# Substitutions in a nanobody against a Clostridium GyrI-like protein

The target is a GyrI-like domain-containing protein from Clostridium.

Target sequence: MYNKSEKKKEWVTNPFSITGQIQLKKVEEFQVVYIRHTGNYTSLAKEYARLMENLFRAAAKQKLLKADENQVLAMYHDNPEFGKEEQFRTSLCITVPKSCTAKEDGILGVMTIEGGLYNFRFFS

Starting nanobody, numbered sequentially along the chain: QVQLQQSGGGLVQAGGSLRLSCAASGRTSDLLGYGWFRQAPGKEREFVGGISRIGGFTTYADSVRGRFTISRDDAKATVYLQMNSLKPEDTAVYYCATGTEYYGLSSEKSYDIWGQGTQVTVSS

Co-folded model of the target and the binder:
Amino acid sequence: MYNKSEKKKEWVTNPFSITGQIQLKKVEEFQVVYIRHTGNYTSLAKEYARLMENLFRAAAKQKLLKADENQVLAMYHDNPEFGKEEQFRTSLCITVPKSCTAKEDGILGVMTIEGGLYNFRFFS
Amino acid sequence: QVQLQQSGGGLVQAGGSLRLSCAASGRTSDLLGYGWFRQAPGKEREFVGGISRIGGFTTYADSVRGRFTISRDDAKATVYLQMNSLKPEDTAVYYCATGTEYYGLSSEKSYDIWGQGTQVTVSS
Repeated sequence: MYNKSEKKKEWVTNPFSITGQIQLKKVEEFQVVYIRHTGNYTSLAKEYARLMENLFRAAAKQKLLKADENQVLAMYHDNPEFGKEEQFRTSLCITVPKSCTAKEDGILGVMTIEGGLYNFRFFS
Repeated sequence: QVQLQQSGGGLVQAGGSLRLSCAASGRTSDLLGYGWFRQAPGKEREFVGGISRIGGFTTYADSVRGRFTISRDDAKATVYLQMNSLKPEDTAVYYCATGTEYYGLSSEKSYDIWGQGTQVTVSS
């Protein structure tokens, strides 16, 4: 995976903004639930509100939403310098609190993010 | 127990601006989002916009998109509705709402705690 650990602290309405401050942070291993979008970033922006509603609704159904414990992240899996834009993969993610157990279902994927040192982008 | 206190309404000329405030007090730790709704005389209450507690994700009714902006101040447990380019048809009683379940920001089912209402009157 080229774009491993690009994460956002807070949600913004413009998924293509890169004006957020970059911070280097060491993190322990953690899990996310996610919905994946395939397509160029214009199509992602058009579908963004609907994808986020589905993500939050599905996460709430599993009782994963604990205010002050979750973070919302976007992961960009493809290098934008290569490949076809309509094939770009983006995962819209909510972190899973340690007190919770997440399961894949027809809407949510689950993935584990390896511990390590990552660059974080925080949109304001 | 959670209580919502609204402020900021009033009379304004068309084209003007107002900012509504909605301060939450009590046990706010389990709240998952805030919604703004409005009801004009003789009409059903309608969704205006909402913001998620986690990640600050926002959505808006089409009639207000681009003119109204929701923001929040977590330190004050307060959400705001900035209303710009106001029109006479925006005249209504505005309600903020919150809850501990998530069925979508635009769904009244997400909200079991409601503010007292604030009158907004836009003159031509």

Every structure here is modelled, and every effect on binding is a computed judgment of that model, not a measurement.

## Step 1: p.Gly55Ile, p.Phe57Ile, p.Thr58Ile and p.Ser106Leu

What happens when three CDR2 residues become isoleucine and a CDR3 serine becomes leucine?

Result: The variant is predicted to bind far more weakly than the starting design, which remains the incumbent, or best design so far. Binder Gly55 had made a backbone hydrogen bond with target Trp11, and binder Phe57 had rested on target Ala49, Met52 and Glu53. The other two residues only grazed the target. The variant has no reliable pose, so the loss cannot be traced to one substitution.

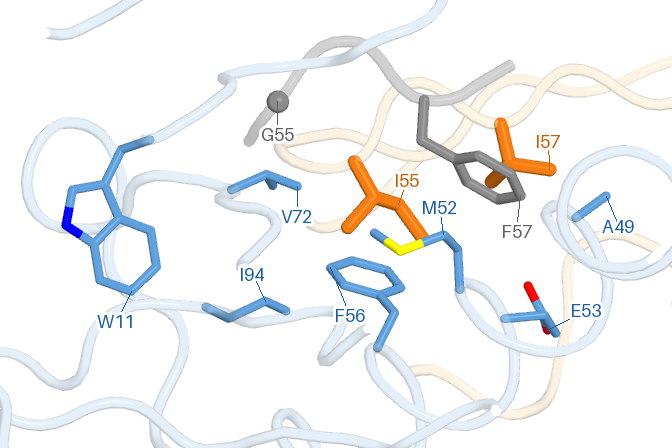
Binder p.Phe57Ile and p.Gly55Ile near target Trp11, Ala49, Met52 and Glu53, with old side chains gray, new ones orange and target residues blue. Dashes in these pictures mark polar contacts in a single prediction; the text goes by what most predictions agree on, which may be fewer bonds.

## Step 2: p.Gly55Ala, p.Tyr103Pro and p.Gly104Phe

Can two glycines take side chains while a proline enters CDR3?

Result: Predicted affinity is much lower, and the incumbent stays. Binder Tyr103 and Gly104 had only brushed target Arg57. Replacing glycines and adding proline both restrict backbone shape, which may matter here, but no dependable placement emerges to show it.

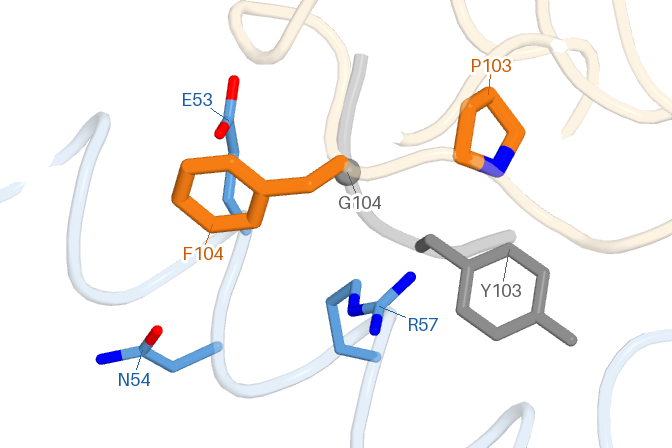
Binder p.Gly104Phe and p.Tyr103Pro beside target Glu53, Asn54 and Arg57.

## Step 3: p.Tyr103Asp

How does an acid fare in CDR3, next to target Arg57?

Result: Predicted binding is about the same, so the substitution is not kept. Where the tyrosine made slight contact, binder Asp103 forms a hydrogen bond involving the backbone with target Arg57. The tyrosine ring appears dispensable, and the new bond brings no evident gain.

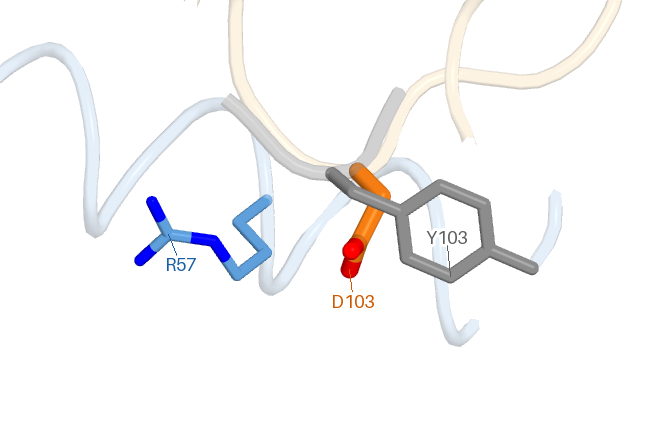
Binder p.Tyr103Asp beside target Arg57.

## Step 4: p.Ser52Leu, p.Arg53Lys and p.Thr58Lys

What do a leucine and two lysines do in CDR2?

Result: The variant comes out level in the prediction, leaving the incumbent in place. Binder Leu52 lies against target Phe56, as the serine did. Binder Lys53 loses the arginine's salt bridge to target Asp68 and only skims target Ala67, while binder Lys58 finds no lasting contact. Either these changes matter little or they offset one another.

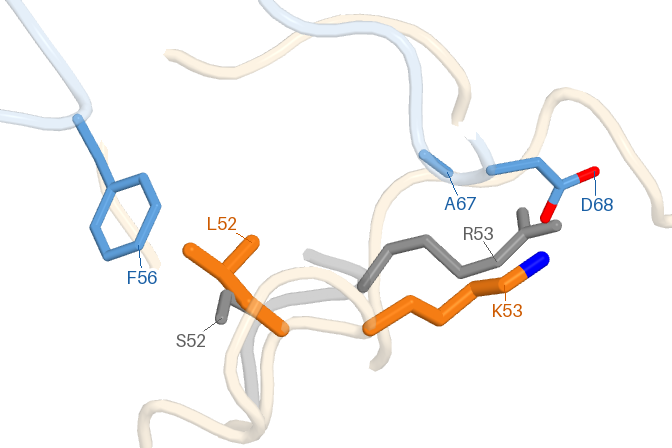
Binder p.Arg53Lys and p.Ser52Leu with target Phe56, Ala67 and Asp68.

## Step 5: p.Ile54Glu, p.Tyr103Asp, p.Gly104Asp and p.Leu105Asn

How does the interface respond to three acids and an amide?

Result: This is a far poorer predicted binder, and it is dropped. Binder Ile54 had nestled against target Phe56, Leu65 and Asn70, and binder Leu105 had a backbone hydrogen bond to target Glu53. Putting glutamate on that largely hydrophobic patch is plausibly costly, as is crowding acids near target Glu53. Without a trustworthy pose, both ideas remain guesses.

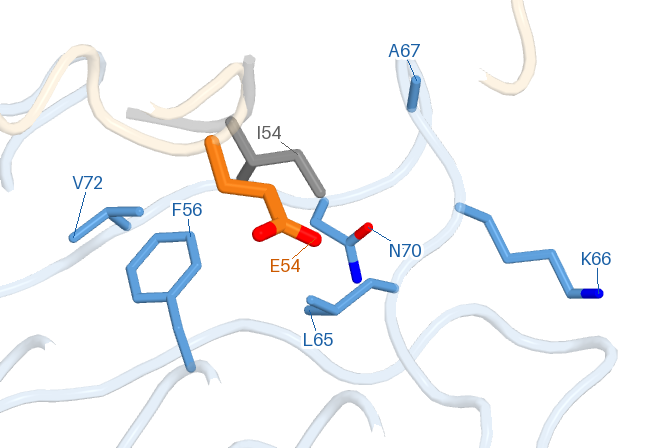
Binder p.Ile54Glu, laid onto the incumbent's pose, near target Phe56, Leu65 and Asn70.

## Step 6: p.Phe57Met

Can a flexible hydrophobic chain stand in for the aromatic ring in CDR2?

Result: The substitution is predicted to diminish binding sharply and is set aside. Binder Met57 still touches target Met52 and Glu53 and reaches target Phe56, but it leaves target Ala49. Hydrophobicity alone seems insufficient on this helical surface, which may need a broad, rigid ring.

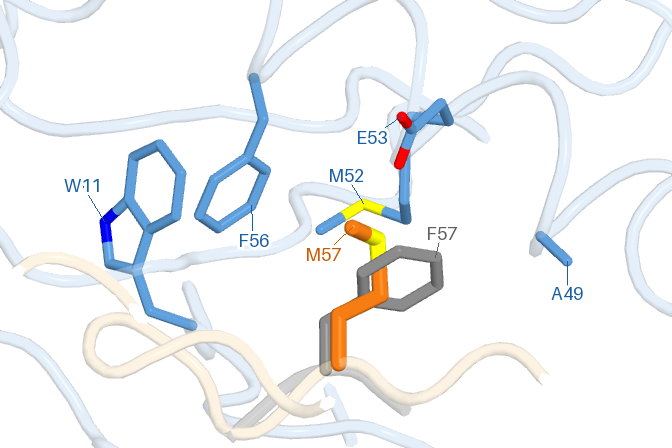
Binder p.Phe57Met among target Ala49, Met52, Glu53 and Phe56.

## Step 7: p.Gly55Ala

What does a single added methyl group do at this CDR2 position?

Result: The variant comes out behind in the prediction, so glycine stays. Binder Ala55 touches Val72 on a target strand, but the backbone hydrogen bond with target Trp11 is gone. The loop may need glycine's small size or backbone freedom, which also fits steps 1 and 2.

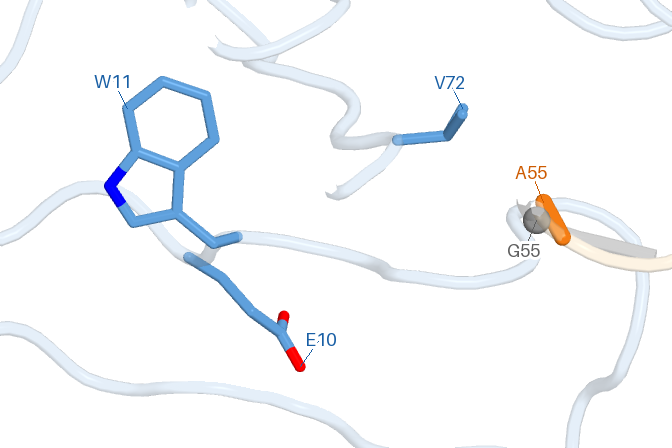
Binder p.Gly55Ala near target Glu10, Trp11 and Val72.

## Step 8: p.Ser52Leu

How does this CDR2 leucine do on its own?

Result: It is predicted to boost binding, and the variant becomes the incumbent. Binder Leu52 meets target Phe56 as serine did, but probably covers the ring better with its larger nonpolar side chain. The gain comes even though binder Phe57 and Leu105 lose their contacts with target Glu53. In hindsight, one or both lysines in step 4 may have masked this benefit.

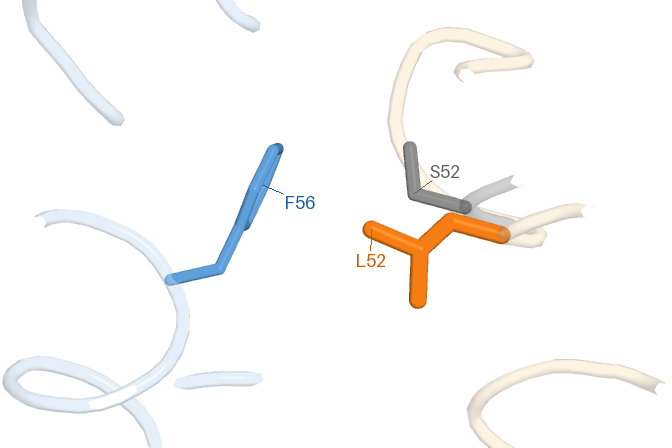
Binder p.Ser52Leu against target Phe56.

## Step 9: p.Gly104Asp

What follows when a CDR3 glycine near target Glu53 and Arg57 becomes an acid?

Result: Predicted affinity falls steeply, and the incumbent is unchanged. Binder Asp104 turns a faint contact into a salt bridge with target Arg57, and binder Phe57 regains target Glu53. These contacts do not explain the loss. Giving up glycine may strain the loop, or the acid may sit too near target Glu53.

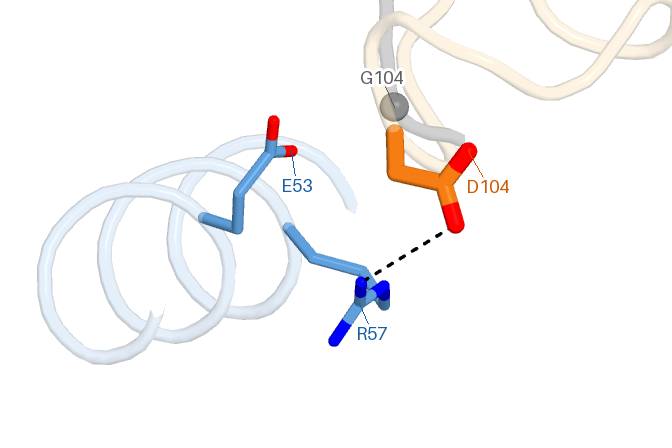
Binder p.Gly104Asp with target Glu53 and Arg57.

## Step 10: p.Arg53Lys, p.Ile54Val and p.Phe57Trp

What comes of three conservative CDR2 substitutions together?

Result: Predicted binding barely moves, and none is adopted at this step. In the incumbent, binder Phe57 lies on target Tyr48, Met52, Phe56 and Val72. Tryptophan trades target Val72 for Ala49 and adds a hydrogen bond to target Glu53. Meanwhile, binder Val54 gives up target Ala67, and binder Lys53 loses the salt bridge with target Asp68. Gains and losses may balance.

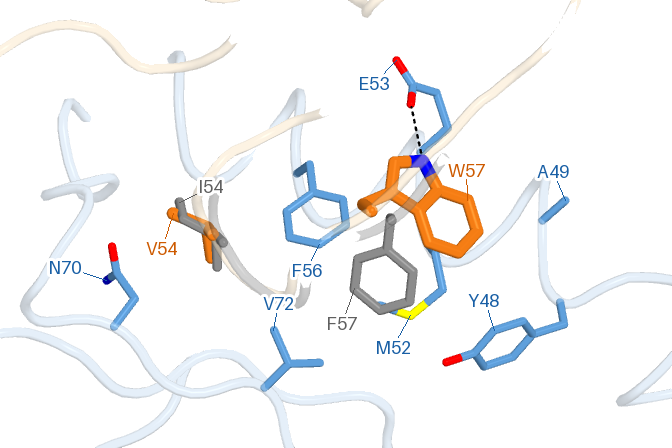
Binder p.Phe57Trp and p.Ile54Val with target Tyr48, Ala49, Met52, Glu53, Phe56 and Asn70.

## Step 11: p.Gly33Val, p.Ile54Val, p.Phe57Trp and p.Tyr103Asp

How do the same valine and tryptophan fare alongside substitutions in CDR1 and CDR3?

Result: The variant is predicted to bind more tightly, and all four substitutions enter the incumbent. Binder Val54 and Trp57 make the same contacts as in step 10, but this time binder Arg53 is retained. Binder Asp103 forms a salt bridge with target Arg57, replacing the tyrosine's backbone hydrogen bond. Binder Val33, like the glycine before it, has no stable contact, so any effect it has is probably indirect. The credit belongs to the combination.

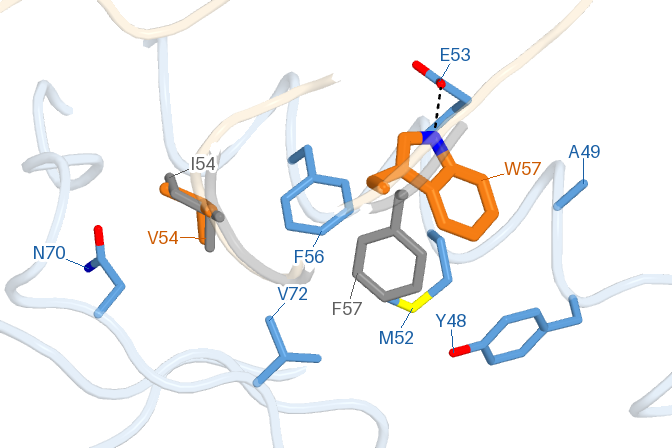
Binder p.Phe57Trp and p.Ile54Val near target Tyr48, Ala49, Met52, Glu53, Phe56 and Asn70.

## Step 12: p.Ser106Asp

What does another acid in CDR3 do?

Result: Predicted affinity is essentially unchanged, so serine stays. The serine had no consistent contact, and binder Asp106 just grazes target Arg57, while binder Tyr102 gains packing against target Glu53. This position seems too peripheral for the charge to matter much.

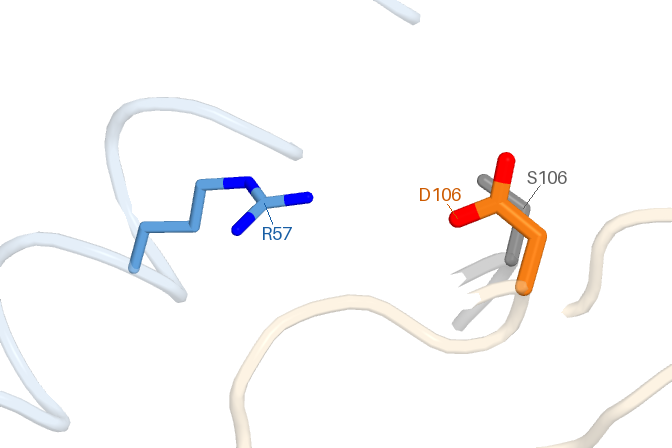
Binder p.Ser106Asp near target Arg57.

## Step 13: p.Arg53Lys, p.Gly56Asn and p.Asp103Lys

What happens when the charge at binder position 103 is reversed, together with two CDR2 substitutions?

Result: The variant comes out ahead in the prediction and takes over as the incumbent. Binder Lys53 gives up the salt bridge to target Asp68, and binder Lys103 exchanges the one to target Arg57 for a backbone hydrogen bond. Binder position 56 stays without a firm contact. Binder Tyr102 gains packing on target Glu53, but it also did so in step 12 without benefit. The contacts leave the gain unexplained, though neither salt bridge appears essential.

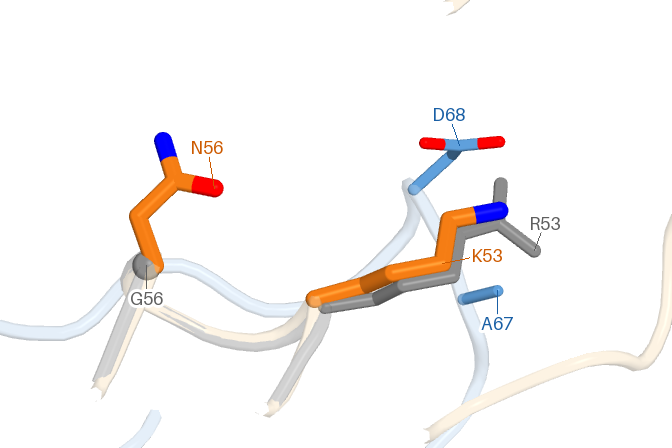
Binder p.Arg53Lys and p.Gly56Asn, shown with target Ala67 and Asp68.

## Step 14: p.Leu32Thr, p.Leu52Ala, p.Glu101Val and p.Tyr102Leu

How does the design respond to smaller side chains across all three CDRs?

Result: It is predicted to bind much more weakly, and the incumbent stands. Binder Tyr102 had hydrogen-bonded to target Glu53 and lain across target Phe56, Arg57, Ala60 and Leu65. Binder Leu32 had covered target Leu65 and Ala67, binder Leu52 had met target Phe56, and binder Glu101 had only brushed target Lys63. The variant has no credible pose, and lost packing is a likely but unconfirmed cause.

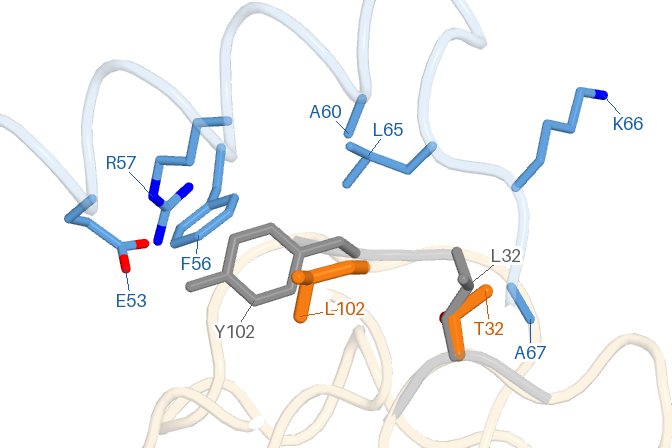
Binder p.Tyr102Leu and p.Leu32Thr, laid onto the incumbent's pose, with target Glu53, Phe56, Arg57, Ala60, Leu65 and Ala67.

## Step 15: p.Glu101Leu, p.Tyr102Val and p.Lys103Arg

What if three neighboring CDR3 residues change while the other loops are left alone?

Result: The variant falls far behind in the prediction and is discarded. Again the model cannot place it with confidence. Valine can supply neither the hydrogen bond nor the broad ring of binder Tyr102, making that change the main suspect. However, both variants that replace this tyrosine also replace binder Glu101, so its role is not isolated.

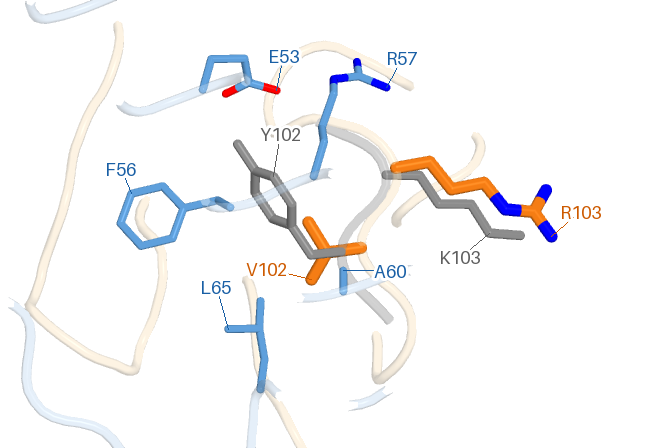
Binder p.Tyr102Val and p.Lys103Arg, laid onto the incumbent's pose, with target Glu53, Phe56, Arg57, Ala60 and Leu65.

## Step 16: p.Gly104Phe

How does an aromatic ring fare in place of this CDR3 glycine?

Result: The variant is a poorer predicted binder, so glycine is retained. Binder Phe104 rests on target Arg57, but binder Tyr102 loses its packing on target Glu53, and binder Lys103 loses its backbone hydrogen bond to target Arg57. Since aspartate and phenylalanine each make a contact and each do worse, the loop probably depends on glycine's size or flexibility.

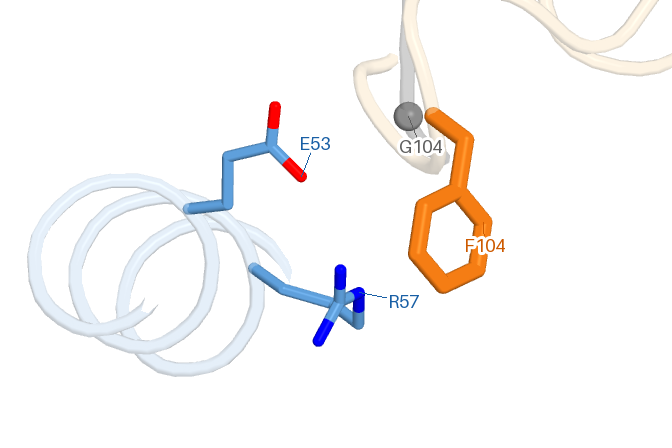
Binder p.Gly104Phe beside target Glu53 and Arg57.

## The final design

The best design is the one from step 13, predicted to bind far more tightly than the start and modelled with a confident interface. It carries p.Gly33Val, p.Ser52Leu, p.Arg53Lys, p.Ile54Val, p.Gly56Asn, p.Phe57Trp and p.Tyr103Lys.

Final sequence: QVQLQQSGGGLVQAGGSLRLSCAASGRTSDLLVYGWFRQAPGKEREFVGGILKVGNWTTYADSVRGRFTISRDDAKATVYLQMNSLKPEDTAVYYCATGTEYKGLSSEKSYDIWGQGTQVTVSS

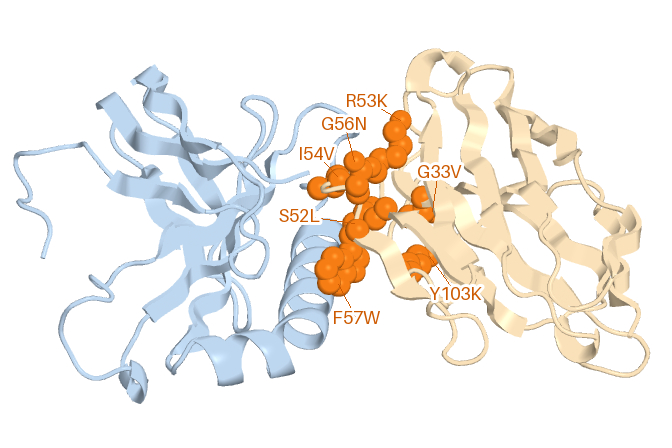
The whole final complex, with the target pale blue, the binder pale orange and side chains that differ from the start as orange spheres.

## What this target wants from a binder

The predictions favor hydrophobic cover around target Phe56 and the nearby loop residue Leu65. Binder Leu52, the only substitution to help on its own, meets target Phe56. Valine or isoleucine at binder position 54 touches both residues, and binder Leu32 covers target Leu65 and Ala67.

Two aromatic side chains appear to anchor the binder on the target's helical surface. Binder position 57 favors tryptophan or phenylalanine, with tryptophan spanning target Tyr48, Ala49, Met52 and Phe56. Binder Tyr102 combines broad packing with a hydrogen bond to target Glu53, although it was never changed alone.

Charge pairing seems less important. Binder position 103 accepts tyrosine, aspartate or lysine, and position 53 accepts arginine or lysine. Even the final model leaves binder framework Asp74 close to the like-charged target Asp68, a pairing no step tested.

The predictions argue against replacing binder Gly55 or Gly104, even to gain a contact, and against removing the ring at position 57. Less certainly, they disfavor an acid at binder position 54 and small aliphatic replacements for binder Tyr102.